Engineer: The target is glutaredoxin 2 from Gammaproteobacteria: MKPAVTLYHRDGCHLCERMLHELCSLRDELGFEIREVDIDEDPALRQRFHAKIPVLAVGEEILCCHFLDERGLRLELAGD

The starting design is an 89-residue minibinder: SEKLRNQLLALQKKHGKLLDSKEMKKFAKDAKGMIDALKAAGGGDAPEVQEGIRIYNQYLSKKFKSFKDERRTMRKFLLAVTDYFFPPD

In silico complex, binder last:
Amino acid sequence: MKPAVTLYHRDGCHLCERMLHELCSLRDELGFEIREVDIDEDPALRQRFHAKIPVLAVGEEILCCHFLDERGLRLELAGD
Amino acid sequence: SEKLRNQLLALQKKHGKLLDSKEMKKFAKDAKGMIDALKAAGGGDAPEVQEGIRIYNQYLSKKFKSFKDERRTMRKFLLAVTDYFFPPD
Repeated sequence: MKPAVTLYHRDGCHLCERMLHELCSLRDELGFEIREVDIDEDPALRQRFHAKIPVLAVGEEILCCHFLDERGLRLELAGD
Repeated sequence: SEKLRNQLLALQKKHGKLLDSKEMKKFAKDAKGMIDALKAAGGGDAPEVQEGIRIYNQYLSKKFKSFKDERRTMRKFLLAVTDYFFPPD
């Protein structure tokens, strides 16, 4: 029952690689699973996110685009 | 424009570093500046900008139970304006 965070990304995206690296460095401390979704494998996702990647979602809600909001991630994973 | 887009990207980074409501009040002035710049550039009627304005007004009028909720509201503002600069196809 670890919470999942979803990273929408694309090959060759430097910001995507940076965000993934940051997420990996936080994973054990915060106890979440990383779901990587390549937007080029789904035409609807490509249409939605091609200009916004990386996009990070926690559950059903987008947390941030382009740059990791680490404080926001910590707050969302801690609950209310 | 590229200048306005860069202004938004800077706001995204600044939002990620905010520690408390005092810093959020300073950030809200920058958010107002973004709204004003978008209106001046002719983007005020765009649906994404109107949604951002709605959320910004919600921020101004609402008493928040926590900094987390305050932060979420301004995040939603930024995400709405982000859609203006980085729209789907």

How does it sit on the target?

Analyst: Every structure and binding effect here is computed rather than measured. On the binder's helix 1, L9, Q12 and K13 meet the target's loop residues H66 and F67. Helix 4 sets K68, R71, R72 and R75 against a partly acidic patch of target L63, D69, R71, L75 and E76. Further along, binder L79 rests on target I62, and binder D83 pairs with target K52. The binder's tail, through F86, P88 and D89, covers target Q47, R48, H50, A51 and H66. Both chains have an F67 and an R71; substitutions always refer to the binder.

Engineer: What does Q12->W do in helix 1?

Analyst: It ranks worse. Glutamine hydrogen-bonds to target H66, whereas tryptophan lies across target C64, C65 and H66 without that bond. The binder's tail also loses contacts, so the broader packing seems a poor trade.

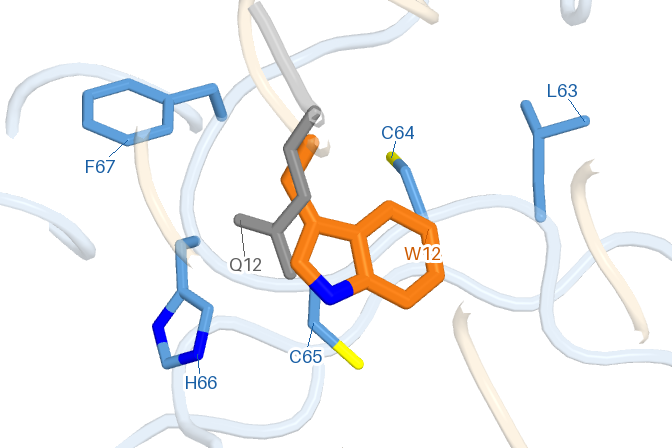
Q12->W near target C64, C65 and H66, with the old side chain gray, the new one orange and target residues blue. Dashes in these pictures mark polar contacts in a single prediction; the text counts only contacts that most of the models share.

Engineer: How about R72->P in helix 4 with P88->D in the tail?

Analyst: That mutant is far inferior by the score. In the parent, R72 forms a salt bridge with target E76 and P88 rests on target R48. The mutant cannot be placed reliably, so its contacts are unknown. Proline may disrupt helix 4, though that substitution is not tested alone.

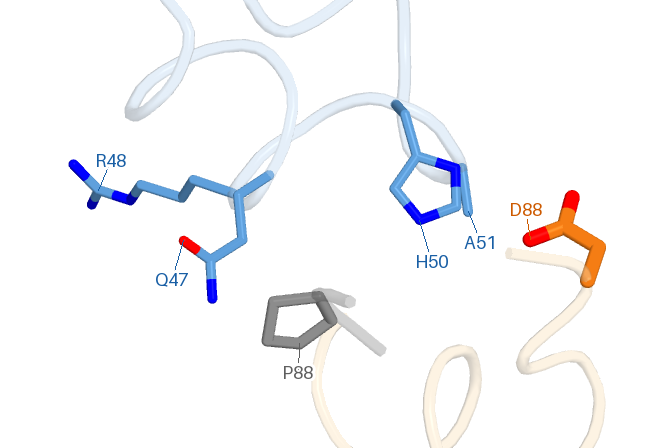
P88->D, with the mutant laid onto the parent's pose, near target Q47, R48, H50 and A51.

Engineer: And P88->D with L19->A, in the loop after helix 1?

Analyst: The pair is predicted to be harmful. A19 still touches target R71, as leucine does, while D88 trades proline's packing on target R48 for a salt bridge with target K52. Binder K68 also loses its hydrogen bond to the backbone of target L75. The smaller side chain at 19 or a more flexible tail could be responsible.

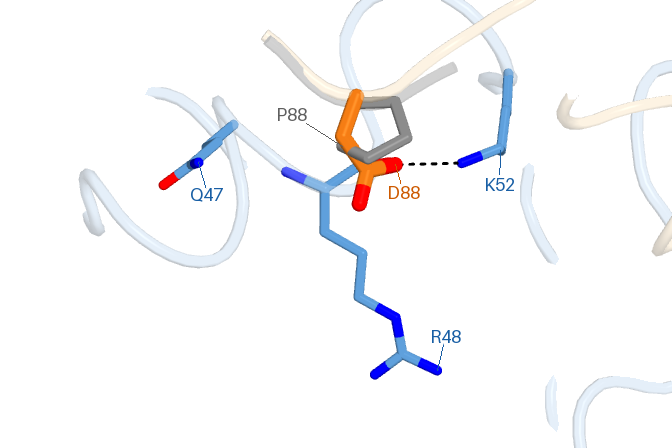
P88->D beside target Q47, R48 and K52.

Engineer: What happens with K68->Y in helix 4 and F86->I in the tail?

Analyst: They rank far worse. The parent's K68 hydrogen-bonds to the backbone of target L75 and G79, and its F86 lies against target A51 and H66. No dependable pose emerges for the mutant. Two widely separated anchors may be disturbed at once, but their shares cannot be told apart.

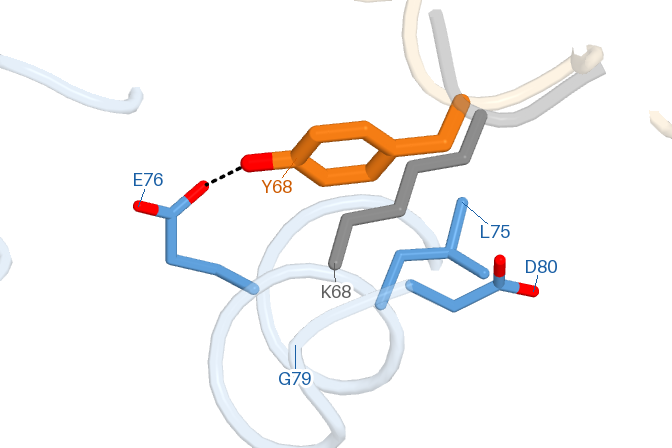
K68->Y near target L75, E76, G79 and D80.

Engineer: What about K68->Q alone?

Analyst: By the score, it is inferior. Glutamine touches target L75 and D80 and hydrogen-bonds to target E76, but lysine's two bonds to the target backbone are gone. A long, positive side chain probably suits the exposed carbonyls at the end of this target helix better.

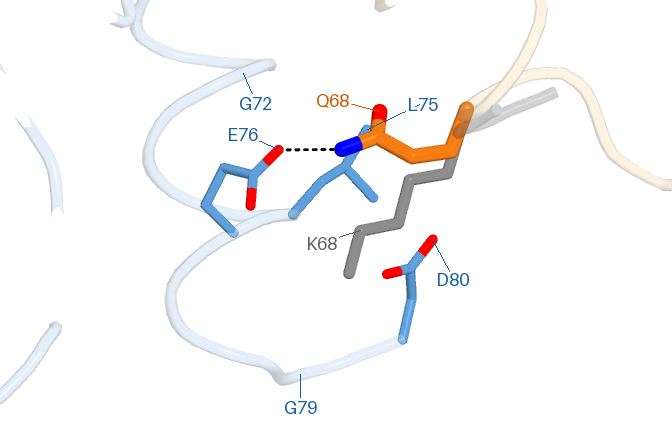
K68->Q among target G72, L75, E76, G79 and D80.

Engineer: How do L79->F in helix 4 and P87->T in the tail fare?

Analyst: They are predicted to be very harmful. In the parent, L79 sits on I62 in a target strand, while P87 only grazes target H50 and A51. The mutant's placement is too uncertain to read. Phenylalanine might crowd the strand, or losing proline might loosen the tail.

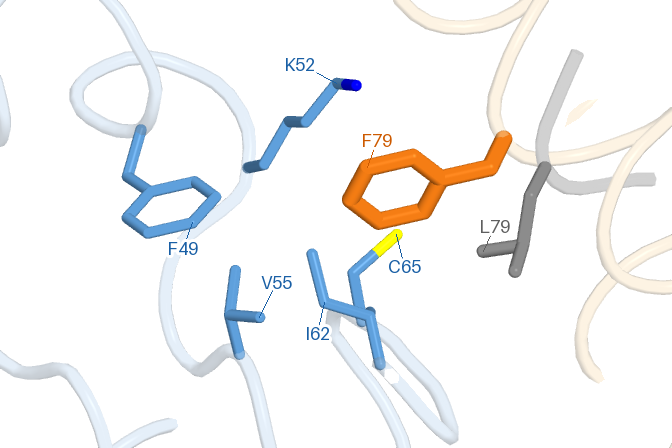
L79->F near target F49, K52, V55, I62 and C65.

Engineer: What comes of L9->Y with K13->I, both in helix 1?

Analyst: This mutant ranks better and becomes the parent. The partners stay the same: position 9 covers target H66 and F67, and position 13 meets target F67. An aromatic ring and a branched hydrophobic side chain plausibly fit those rings more snugly, although neither substitution can be credited alone.

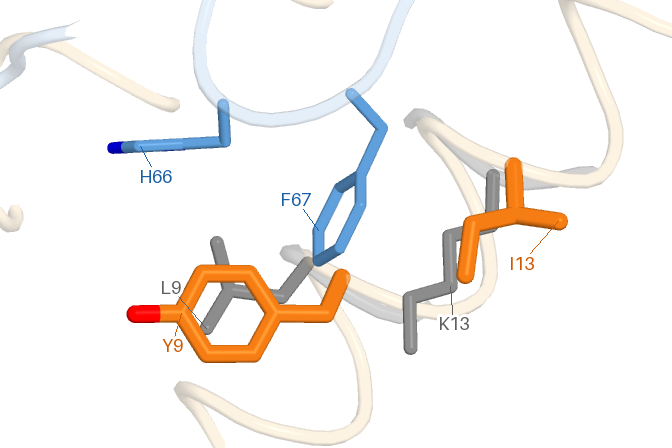
L9->Y and K13->I beside target H66 and F67.

Engineer: On that parent, what does F86->P do?

Analyst: It ranks far worse. Phenylalanine spans target A51, K52 and H66, whereas proline only brushes A51. At the other end of the site, binder K68 loses its hold on target L75. Removing the ring probably leaves a gap that alters how the binder sits.

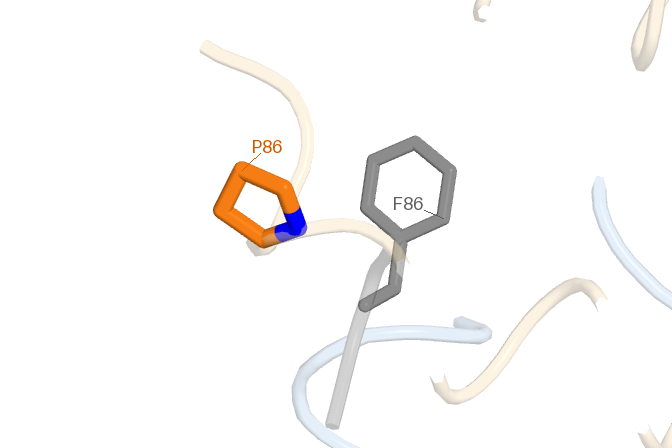
F86->P, with the parent laid onto the mutant's pose and no target residue close enough to draw.

Engineer: And R72->M together with D89->H at the tail's tip?

Analyst: The score puts them far below the parent. There, R72 forms a salt bridge with target E61; methionine finds no lasting partner, and binder R75 loses its own bridge to E61. H89 keeps the backbone bonds to target Q47 and still touches target H50, but no longer hydrogen-bonds to it. Either loss of polar contacts could matter.

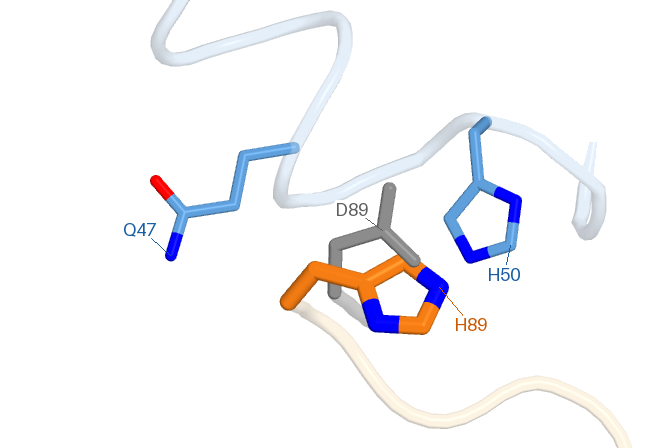
D89->H beside target Q47 and H50.

Engineer: What is the effect of R75->T in helix 4?

Analyst: It is predicted to be helpful, and it is carried forward. Threonine gives up arginine's salt bridges with target E61 and E76 while staying against target L63. Meanwhile, binder G16 gains a backbone hydrogen bond with target R71, binder F67 reaches target L75, and binder T82 meets target K52. The shorter side chain may let the binder settle in a way that outweighs the lost bridges.

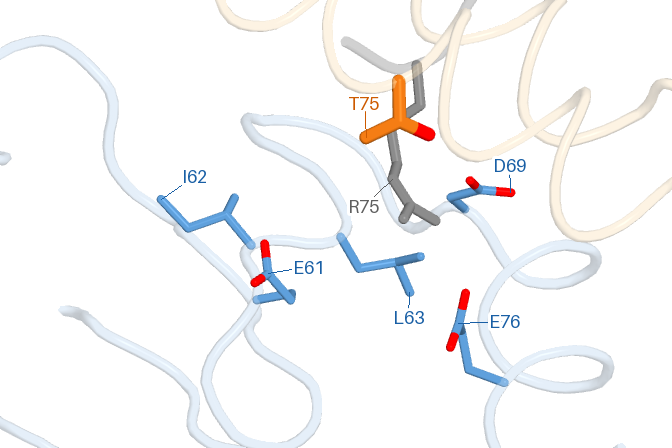
R75->T near target E61, I62, L63, D69 and E76.

Engineer: How about I13->F and H15->E in helix 1?

Analyst: Together they rank worse. F13 lies on target F67 just as isoleucine does. H15 only skims target D69, and glutamate there brings two negative charges close. Repulsion is a reasonable suspect, but the larger ring may contribute, and binder T75 and T82 also lose their packing.

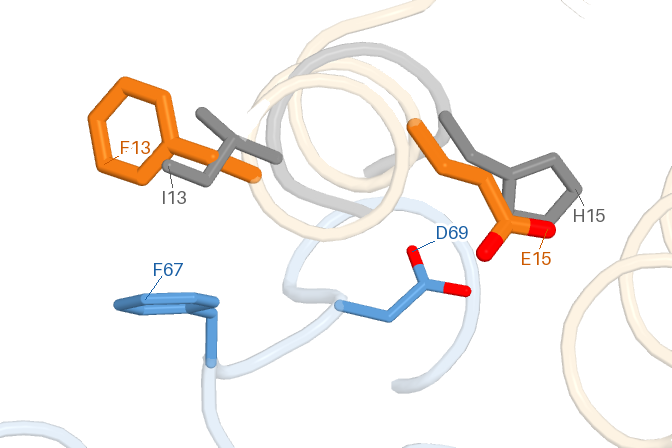
I13->F and H15->E beside target F67 and D69.

Engineer: What does R71->D do in the binder's helix 4?

Analyst: It is predicted to be harmless, ranking about level, so the parent stays. Arginine bridges to target D69 and leans on target R71. Aspartate instead sits near the like charge of D69 and touches target L75. That contact and a new hydrogen bond from binder H15 to target D69 may compensate, and the salt bridge appears dispensable.

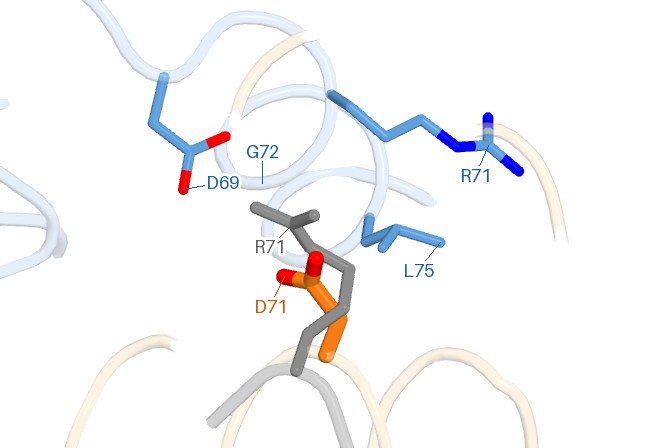
Binder R71->D among target D69, R71, G72 and L75.

Engineer: And T82->S, near the end of that helix?

Analyst: The mutant is inferior by the score. Threonine packs against target K52, while serine hydrogen-bonds to it. The backbone of binder L79 also gains a bond to that lysine, but binder G16 loses its bond with target R71. Threonine's methyl group seems worth more here than the added polar contacts.

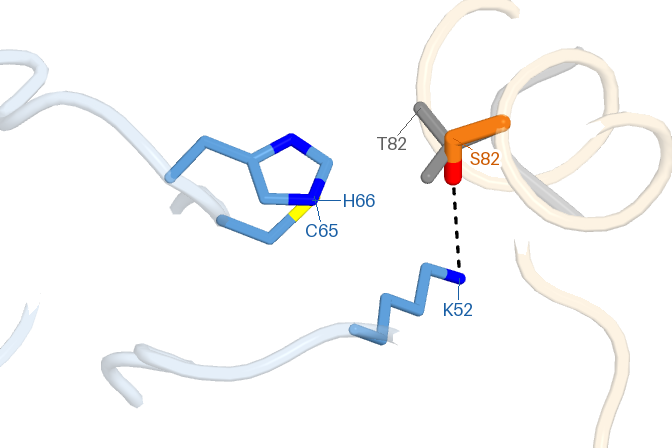
T82->S near target K52, C65 and H66.

Engineer: How does D89->E compare?

Analyst: It ranks about the same, and the parent keeps D89. Glutamate preserves the backbone bonds to target Q47 and the packing on target Q47 and H50, losing only the hydrogen bond to H50. That suggests this particular bond contributes little.

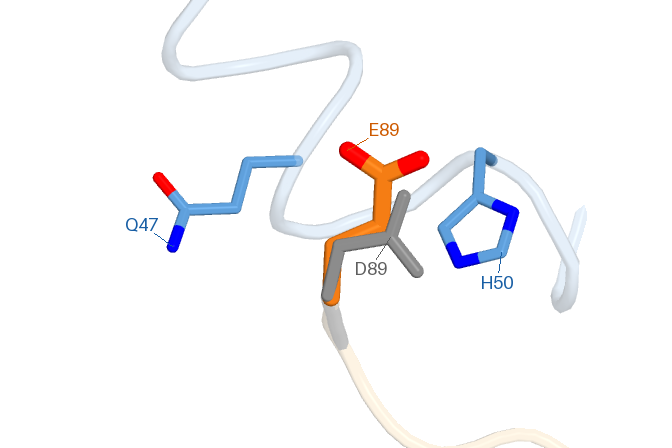
D89->E beside target Q47 and H50.

Engineer: What about Q12->Y in helix 1?

Analyst: It is predicted to be very harmful. Tyrosine replaces the hydrogen bond to target H66 with packing on target C65 and H66. Binder G16 and K68 lose bonds to the target backbone, and binder T75 leaves target L63. As with tryptophan, a bulky ring here seems to unsettle distant contacts.

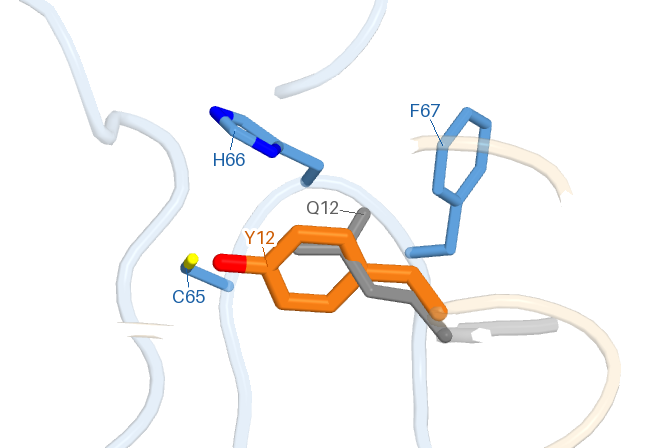
Q12->Y near target C65, H66 and F67.

Engineer: Where does F86->E in the tail rank?

Analyst: Worse than the parent. Phenylalanine's packing on target A51, K52 and H66 disappears, and glutamate makes no consistent contact, even with that lysine. Helix 4 gains some contacts but loses others at target L75. Together with the proline mutant, this points to a need for a large nonpolar surface.

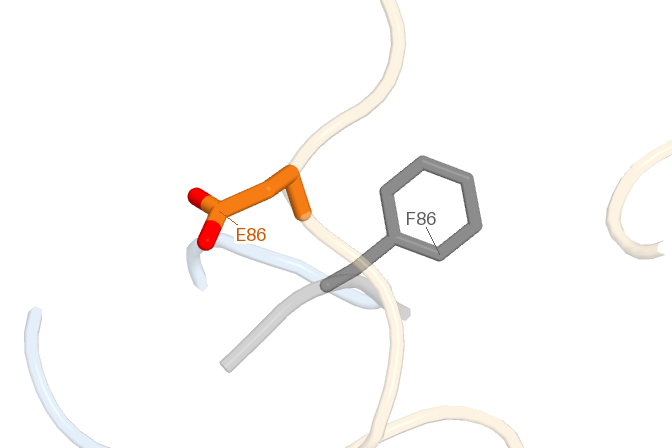
F86->E, with the parent laid onto the mutant's pose and no target residue near enough to show.

Engineer: What happens with R71->H in the binder's helix 4?

Analyst: It is superior by the score and becomes the parent. Histidine drops the salt bridge with target D69, keeps contact with target R71 and adds target L75. Target R71 also gains packing from binder F67 and a hydrogen bond with the backbone of binder L18, although binder T75 and T82 part from target L63 and K52. A compact, mostly neutral ring may let this region fit more closely.

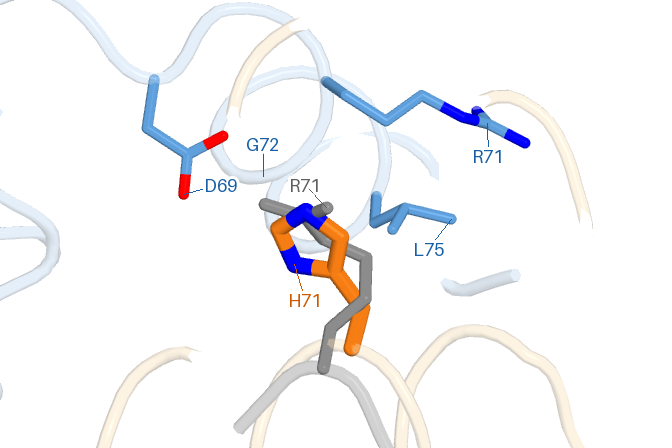
Binder R71->H among target D69, R71, G72 and L75.

Engineer: Which design is best overall?

Analyst: That one, carrying L9->Y, K13->I, R75->T and R71->H. It ranks far better than the start, and its interface is predicted with confidence. Its sequence is: SEKLRNQLYALQIKHGKLLDSKEMKKFAKDAKGMIDALKAAGGGDAPEVQEGIRIYNQYLSKKFKSFKDEHRTMTKFLLAVTDYFFPPD

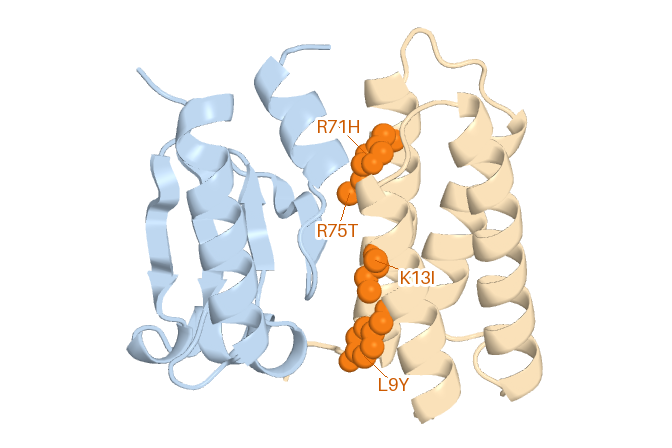
The whole final complex, with the target pale blue, the binder pale orange and side chains that differ from the start as orange spheres.

Engineer: So what does this target want from a binder?

Analyst: The predictions favor covering target H66 and F67 with the binder's Y9 and I13, which are supported as a pair, beside a slim hydrogen-bonding glutamine at 12. In the tail, they favor phenylalanine at 86 against target A51, K52 and H66. Either acidic residue serves at 89, whose backbone holds target Q47.

On helix 4, they favor lysine at 68 to reach the target backbone, histidine at 71 against target R71 and L75, and threonines at 75 and 82. Fit seems to matter more than salt bridges at binder positions 71 and 75. The best design also retains R72, L79, D83 and P88, facing target E76, I62, K52 and R48 respectively, though none is varied alone.

The predictions disfavor large aromatics at binder position 12, losing the ring at 86, glutamine at 68 and serine at 82. Proline within helix 4, extra bulk at 79 and an acid at 15 also look risky, but that evidence comes only from paired substitutions.